The target is a type III effector protein from Ralstonia, possibly a single domain of it.

Target sequence: MKLTRTPPPSTSTAADAPAEPGTPSPSVGGKRPRPPGALADLSQAAMPNKRLRLSASDGSLRAGPEVKAPALQALIGTERAADLDVRFGSLQPVRTKDGDGIHDWEKDAEGRPLAHPCFIALQGGDAPPDWTDPEVRKAFNIDALKAGEKLYIWAASALGRVFIGEEEPAGQDPDSGKLRHRGHPLLVSGGQARICGEFHFNAETETLVVINKSGRYSRYEDRSEKQLEAVAGIIRAAVAPLQLKVGTKYRSNKAPEALVAPSLDPKHRKAPVD

Starting binder sequence: MSERDKEEKAKAKALIEIFEAAERGEFDPADLKEILSNISEKKIREYFPDEELYEEFERFIKSID

Predicted complex (target, then binder):
């Protein structure tokens, strides 16, 4: 059974409906995850007064422990946990150089990670999304992607769902003028993820190219081309009703063996304008 | 202690760990709801060591919509 990834919103015109539980097809019935005021509901729900007391010394999001492989394995079983690691890569925290690896414009006023307001969740074996549904097209607007008007990203979740949403513009850095975007962490609410990436459209071949490009989630040593192919297979099935060709472009991962720790690569400073 | 008892104890510990991670924004709440969908409410309640923590958990889960 799959949940459509929804930040805890209940209704929205654009951004905030929570995912409905159950077994929605990858079409997700058009419900979009959206908090009312995006992170307000998640912040309220995620941070009871008791939890605020527990974290007062470190308003930072990424200082605490992460879900460990044994915990997930205990709940979903050894076979499924191992299959997810092989198929989609290990579940890993957001990569960081100097802190939590999440930009200020990817956080709410309380410093908690934003959740993506409008995405679809795909699972292998599910029926394709209903591409006549305007909520599906809003979450993954293939025409806007082809036109270069919007950027789209994807992430494999802890349970092997493939989330797709816009890499949303977030204004400009007031000092440098660089454009800001809200990236992969939003697709997993600032949490851990498996292999992640983005899309390019090759107009010459009329092909949607799935690429494992994510500075924060795809630099881990265990990422592989087969994992990208598994994600692309899920996406290919999802867009099959559109008769859209889907290809892959694999980027080799160069993560050091100690990369599970914070990013220490000086060449990859997280830019405030990113 | 039986093998089943050891498994149930491990599941209880894991559920609390994942719940606390989700509260900190370190685990996807939608994935948590999917995990819970495969566990009965009675069993979930048995995994929590006290009523206060269970009530906090229940409020969090209801808010994920």
């Amino acid at each position: 059974m799959k949940l459509t990834r929804t930040p805890p919103p209940s209704t929205s015109t654009a951004a905030d409906a929570p995912a409905e539980p159950g077994t929605p097809s990858p079409s997700v019935g058009g419900k979009r995850p959206r908090p009312p005021g995006a992170l307000a509901d998640l912040s309220q729900a995620a941070m009871p007064n008791k939890r605020l007391r527990l974290s007062a010394s470190d308003g930072s999001l990424r200082a605490g422990p992460e879900v460990k492989a044994p915990a997930l394995q205990a709940l979903i079983g050894t076979e499924r946990a191992a299959d997810l690691d092989v198929r989609f890569g290990s579940l890993q925290p957001v990569r960081t150089k100097d802190g939590d690896g999440i930009h200020d414009w990817e956080k709410d006023a309380e410093g908690r990670p934003l959740a993506h307001p409008c995405f679809i969740a795909l699972q292998g074996g599910d029926a394709p999304p209903d591409w006549t549904d305007p909520e599906v097209r809003k979450a993954f607007n293939i025409d806007a992607l082809k036109a270069g008007e919007k950027l789209y990203i994807w992430a494999a979740s802890a349970l092997g769902r493939v989330f797709i949403g816009e890499e949303e513009p977030a204004g400009q850095d007031p000092d440098s003028g660089k454009l800001r975007h809200r990236g992969h962490p939003l697709l997993v609410s600032g949490g851990q993820a498996r292999i992640c990436g983005e899309f390019h459209f090759n107009a010459e071949t009329e092909t949607l190219v799935v690429i494992n490009k994510s500075g924060r989630y795809s630099r881990y040593e265990d990422r592989s081309e087969k994992q990208l192919e598994a994600v692309a297979g899920i996406i290919r099935a999802a867009v099959a009703p559109l008769q859209l060709k889907v290809g892959t472009k694999y980027r080799s991962n160069k993560a050091p063996e100690a990369l599970v720790a914070p990013s220490l690569d000086p060449k990859h400073r997280k830019a405030p304008v990113d | 202690m039986s093998e089943r008892d050891k498994e149930e104890k491990a599941k209880a510990k894991a559920l609390i760990e994942i719940f606390e991670a989700a509260e900190r924004g370190e685990f996807d709440p939608a994935d948590l709801k999917e995990i819970l969908s495969n566990i009965s409410e009675k069993k979930i309640r048995e995994y929590f060591p006290d009523e206060e923590l269970y009530e906090e958990f229940e409020r969090f889960i209801k808010s994920i919509d």

All structures and binding effects described here come from computation rather than measurement.

Problem: What does A30Q, in the binder's second helix, do?

Solution: Predicted binding is essentially unchanged. The binder shifts, but glutamine only grazes target R161, as alanine does, so the longer polar side chain finds no new partner. The starting design remains the running best.

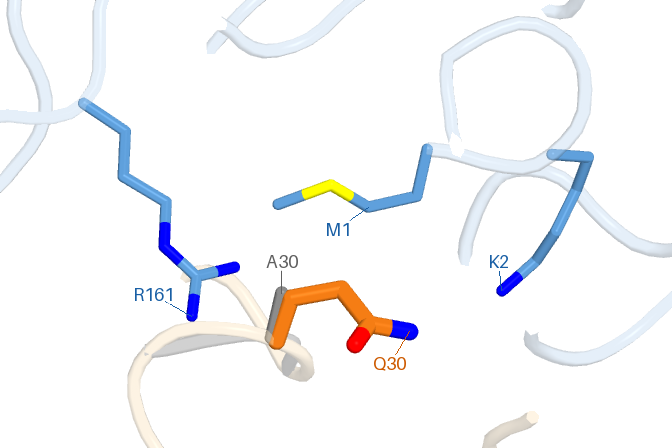
A30Q near target M1, K2 and R161, with the old side chain gray, the new one orange and target residues blue. Only one of the repeated predictions is pictured each time, with dashes for its possible hydrogen bonds; the discussion ignores those that don't recur across predictions.

Problem: What happens when I18W and E20Y in the first helix accompany D31Q and E34Q in the second?

Solution: This variant is predicted to weaken binding greatly, and cannot be placed reliably on the target. In the running best, I18 rests against target V67, A71 and L75, where tryptophan may be too bulky, while E20 only brushes target R51. D31 forms a salt bridge with target R161, and E34 with target R80 and R161. Neutral glutamines cannot keep that charge pairing, though no single mutation can be blamed.

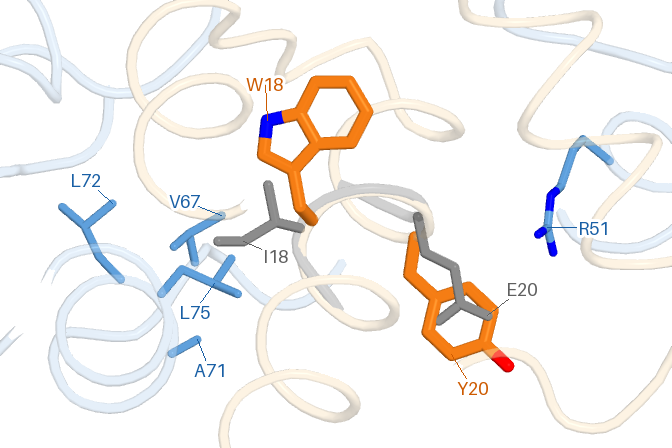
I18W and E20Y beside target R51, V67, A71, L72 and L75.

Problem: How does E34K fare on its own?

Solution: It is expected to hurt, and the binder's placement becomes uncertain. Glutamate here lies against target L159 and pairs with target R80 and R161. Lysine would bring a positive charge to those arginines, probably turning attraction into repulsion.

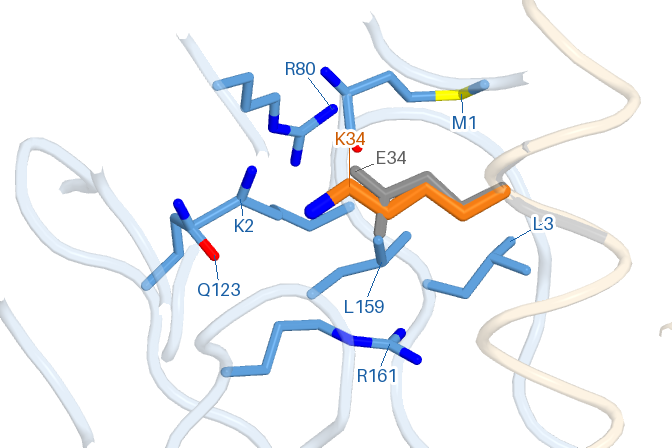
E34K among target residues including R80, L159 and R161.

Problem: What about L15G, D31Q, K33Y and F60N together?

Solution: They are expected to hurt badly, leaving no dependable pose. Glycine removes the side chain with which L15 meets target L75. Besides its salt bridge, D31 hydrogen-bonds to target S157 and the backbone of target A158 and L159, a network glutamine may be too long to fit. K33 and F60 have no lasting target contact, although losing phenylalanine could disturb the binder's fold. These effects cannot be separated.

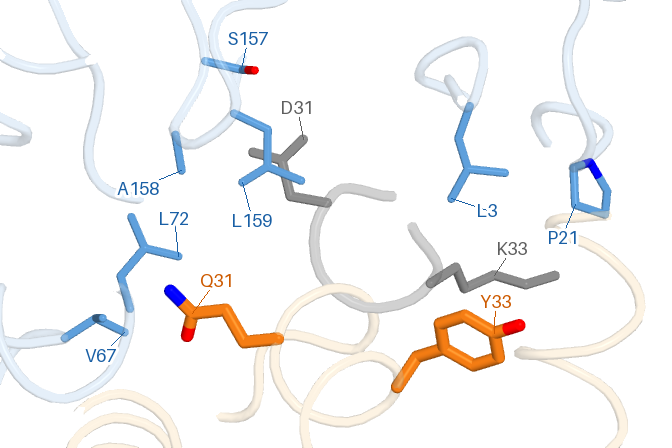
D31Q and K33Y with target residues including S157, A158 and L159.

Problem: What does D28N do in the loop between the first two helices?

Solution: It is predicted to strengthen binding, and joins the running best. Both side chains lie against target F163, but the binder shifts and its E34 gains close contact with target R161. A neutral amide may sit more comfortably than a charged carboxylate beside an aromatic ring.

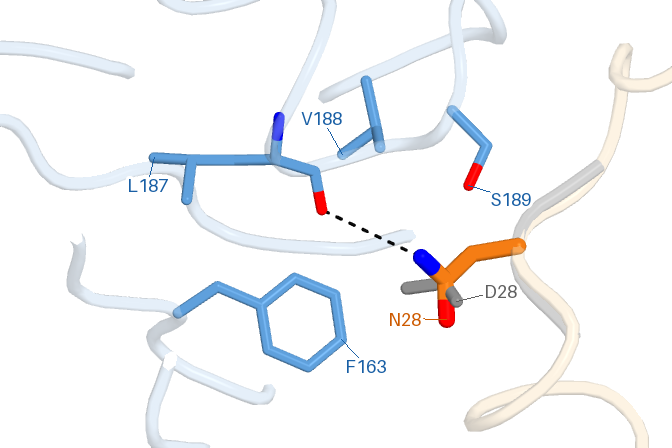
D28N next to target F163, L187, V188 and S189.

Problem: In the same loop, what is the effect of G25W?

Solution: The mutation is predicted to weaken binding sharply. G25 makes a backbone-to-backbone hydrogen bond with target G191. With tryptophan that bond disappears, the binder moves, and the ring meets target P113 instead. Glycine's small size and backbone freedom probably let the loops approach closely.

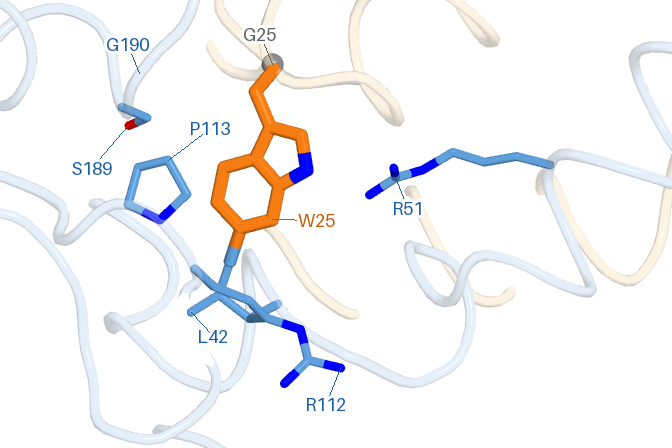
G25W with target residues including P113, S189 and G190.

Problem: How does the neighbouring E26K compare?

Solution: This one is expected to help, and is carried forward. Glutamate only skims target G191 and Q192, whereas lysine settles against G191. Its long aliphatic stem may suit the exposed backbone there. The gain comes despite a shift that separates binder I18 from target A71.

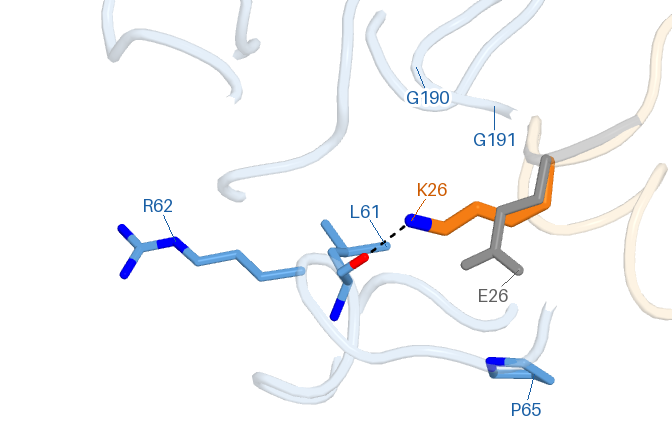
E26K near target L61, R62, P65, G190 and G191.

Problem: Does R59E, in the fourth helix, make a difference?

Solution: Predicted binding stays about level. The pose moves, but neither residue holds a contact with the target, so the reversed charge has no evident partner. The running best stands.

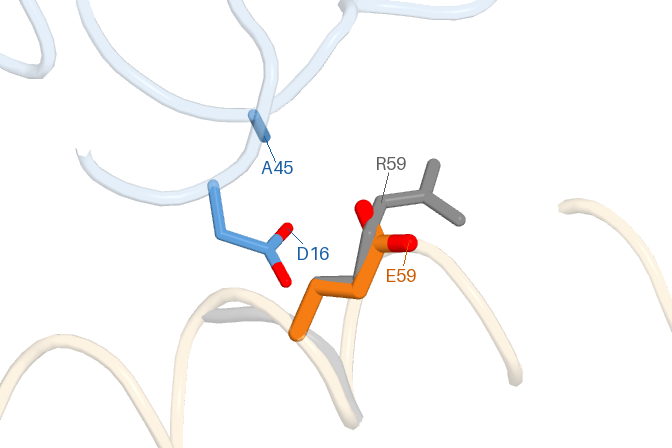
R59E with target D16 and A45.

Problem: What follows from combining K11M, D31G, I35K and I64L?

Solution: The variant is predicted to weaken binding severely, with no trustworthy placement. Glycine removes the side chain behind D31's polar network, and lysine puts a charge where I35 nestles against hydrophobic target L75, I76 and L159. Either could be costly, but neither is isolated. K11 also touches target L75 in the running best, while I64 makes no regular contact.

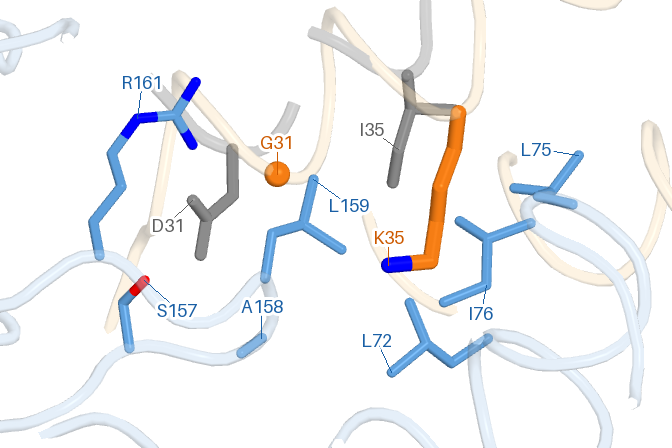
D31G and I35K among target residues including L75, I76, S157, L159 and R161.

Problem: What does A14L do in the first helix?

Solution: It is expected to hurt a great deal, and the pose can no longer be resolved with confidence. Alanine fits against A71 and L75 on a target helix. Leucine suits that hydrophobic surface chemically, so the likely trouble is a lack of room.

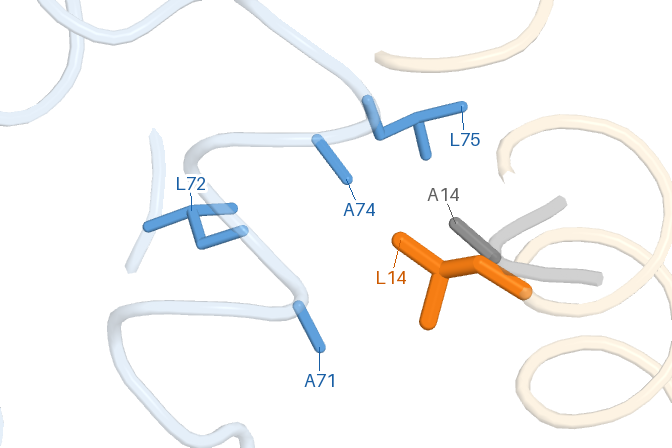
A14L facing target A71, L72, A74 and L75.

Problem: And K33I, in the second helix?

Solution: Isoleucine is predicted to weaken binding. The binder shifts, but neither side chain keeps hold of the target, so the contacts do not explain the loss.

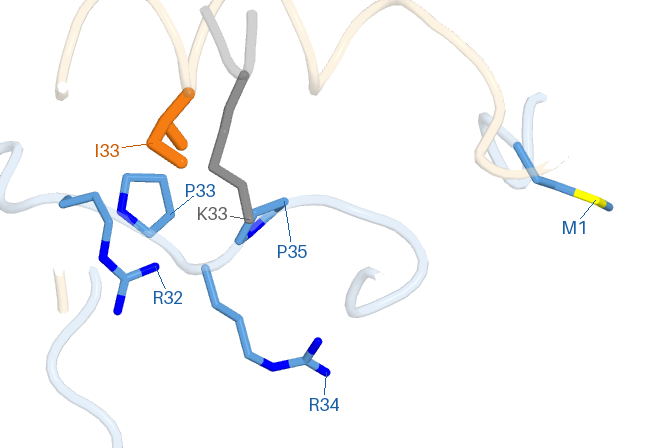
K33I with target M1, R32, P33, R34 and P35.

Problem: How do A14G, E23M, R24S and R59E behave as a set?

Solution: Together they are expected to help, and all enter the running best. G14 touches target A71 and L75 more lightly than alanine, and binder E17 gains contact with A71, perhaps because the helices can sit differently. M23 brushes target L52, where glutamate has no stable contact. S24 gives up arginine's hydrogen bond to target S55 and only grazes target G64 and P65. Position 59 still has no partner. R59E was neutral alone, which points toward the other mutations without singling one out.

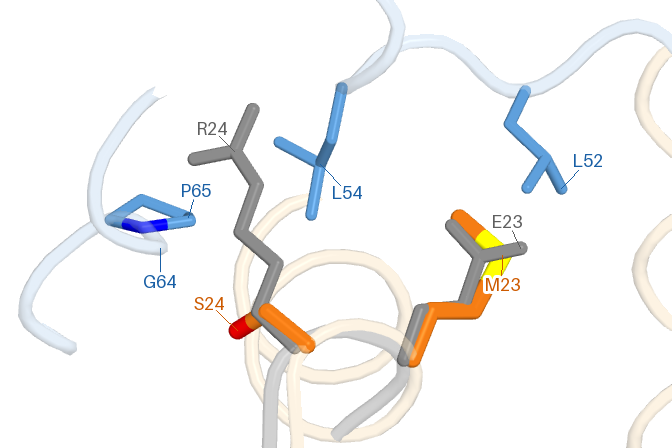
E23M and R24S near target L52, L54, G64 and P65.

Problem: What comes of F57Y in the fourth helix?

Solution: No real change in binding is predicted, and the mutation is not kept. Neither ring engages the target, so the added hydroxyl has no apparent role at the interface.

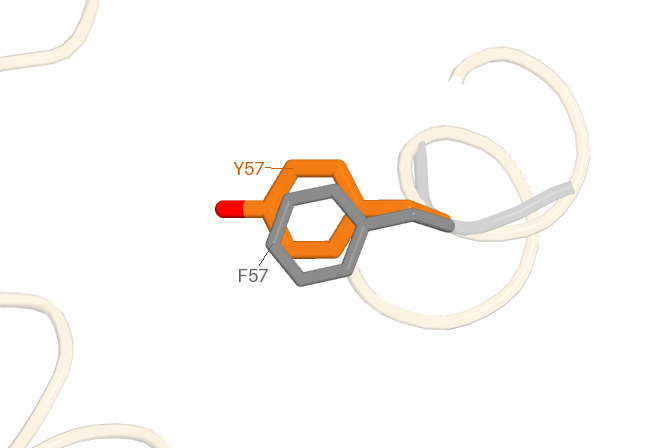
F57Y, with no target residue close enough to be drawn.

Problem: What about E56I, one position earlier?

Solution: It is expected to make little difference, and the running best stays. In the starting design, E56 forms salt bridges with target K50 and R51, but by now it merely skims target L52 and R53. Isoleucine brushes target R51 instead, exchanging one faint contact for another.

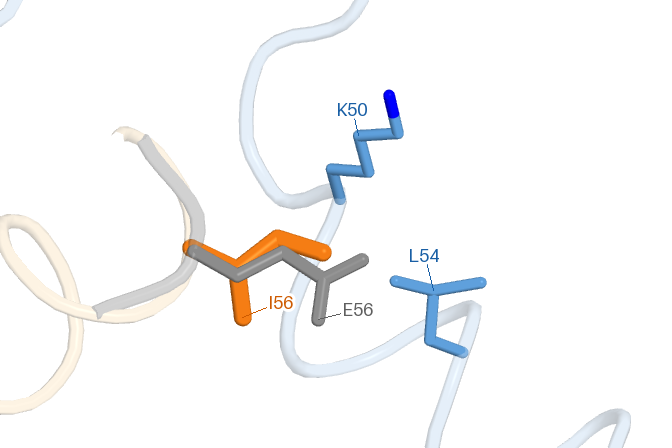
E56I near target K50 and L54.

Problem: What does D65Q do at the binder's C-terminus?

Solution: Predicted binding holds roughly steady. Neither residue has a persistent target contact. A shift brings binder E17 against target V67, but the variant does not displace the running best.

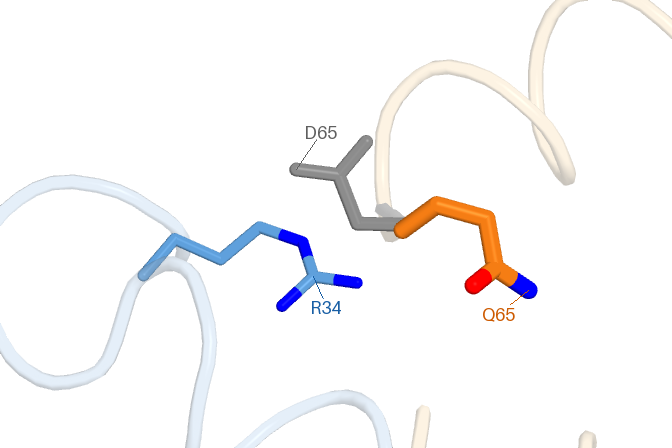
D65Q with target R34.

Problem: What is the result of K13E, I18V, N38S and F60Y together?

Solution: The combination is predicted to strengthen binding, and becomes the running best. The smaller V18 keeps isoleucine's contacts with target V67 and L75 but loses target L72. S38 lightly meets target L75, which asparagine does not, while positions 13 and 60 stay out of contact. Binder E17 gains target V67 as binder K11 and L15 leave target L75. Smaller side chains may let the helices seat better, but the credit belongs to the group.

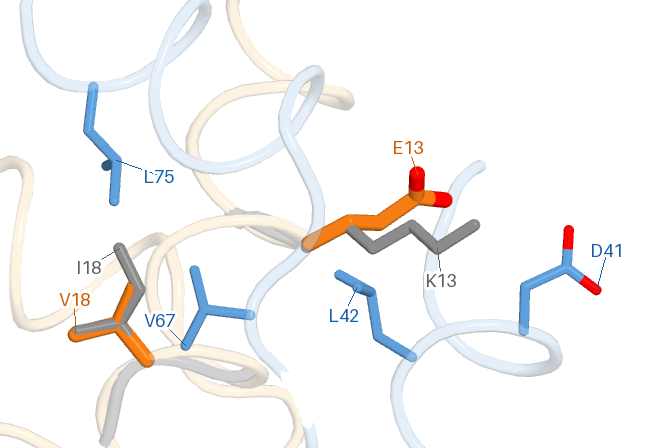
I18V and K13E with target D41, L42, V67 and L75.

Problem: How does a variant with E17F, P29E, D31T and E46K fare?

Solution: It is expected to hurt substantially, and adopts a different pose. F17 touches target P65, V67, K68 and A71 but lacks glutamate's hydrogen bond to the K68 backbone. T31 still lies against target L159, yet aspartate's hydrogen bonds and salt bridge are gone. Positions 29 and 46 make no firm contact before or after. The lost polar anchors are a plausible cause, though neither is tested alone.

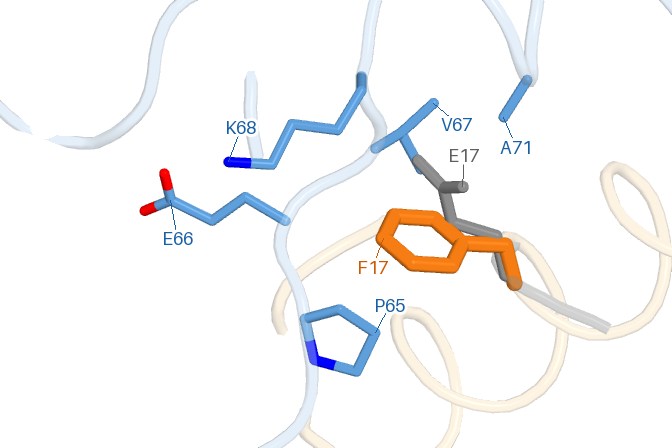
E17F beside target P65, E66, V67, K68 and A71.

The best design overall carries K13E, A14G, I18V, E23M, R24S, E26K, D28N, N38S, R59E and F60Y. It is predicted to bind far better than the start, with a confidently modelled interface.

Final binder sequence: MSERDKEEKAKAEGLIEVFEAAMSGKFNPADLKEILSSISEKKIREYFPDEELYEEFEEYIKSID

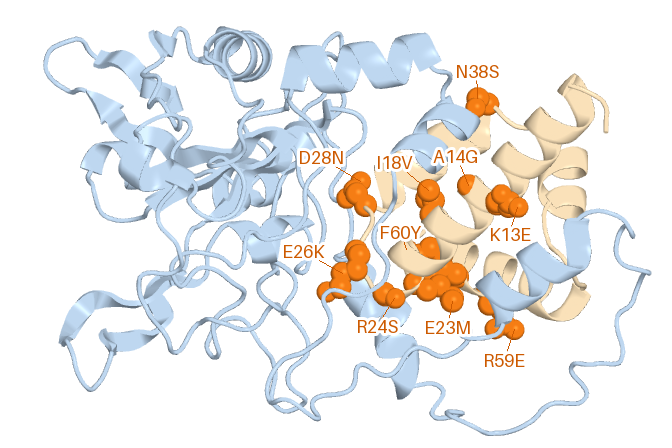
The final complex, with the target pale blue, the binder pale orange and side chains that differ from the start as orange spheres.

For this target, the predictions favor acidic residues at binder positions 31 and 34. D31 pairs with target R161 and hydrogen-bonds to the target's S157 to L159 stretch, while E34 bridges target R80 and R161. Every variant replacing D31 fares much worse, though always alongside other mutations. Binder V18, F27 and I35 supply hydrophobic contact across target V67, L75, A158 and L159, and binder E17 holds the backbone of target K68.

In the binder's loop, the predictions favor glycine at 25, whose backbone now bonds to target S189; lysine at 26, against target A63, G64 and G191; and neutral asparagine at 28, beside target F163. Position 14 does best with a very small residue. They disfavor bulk at 14 or 25, positive charge at 34 and, for unclear reasons, isoleucine at 33. Single mutations tried near the binder's C-terminus change little.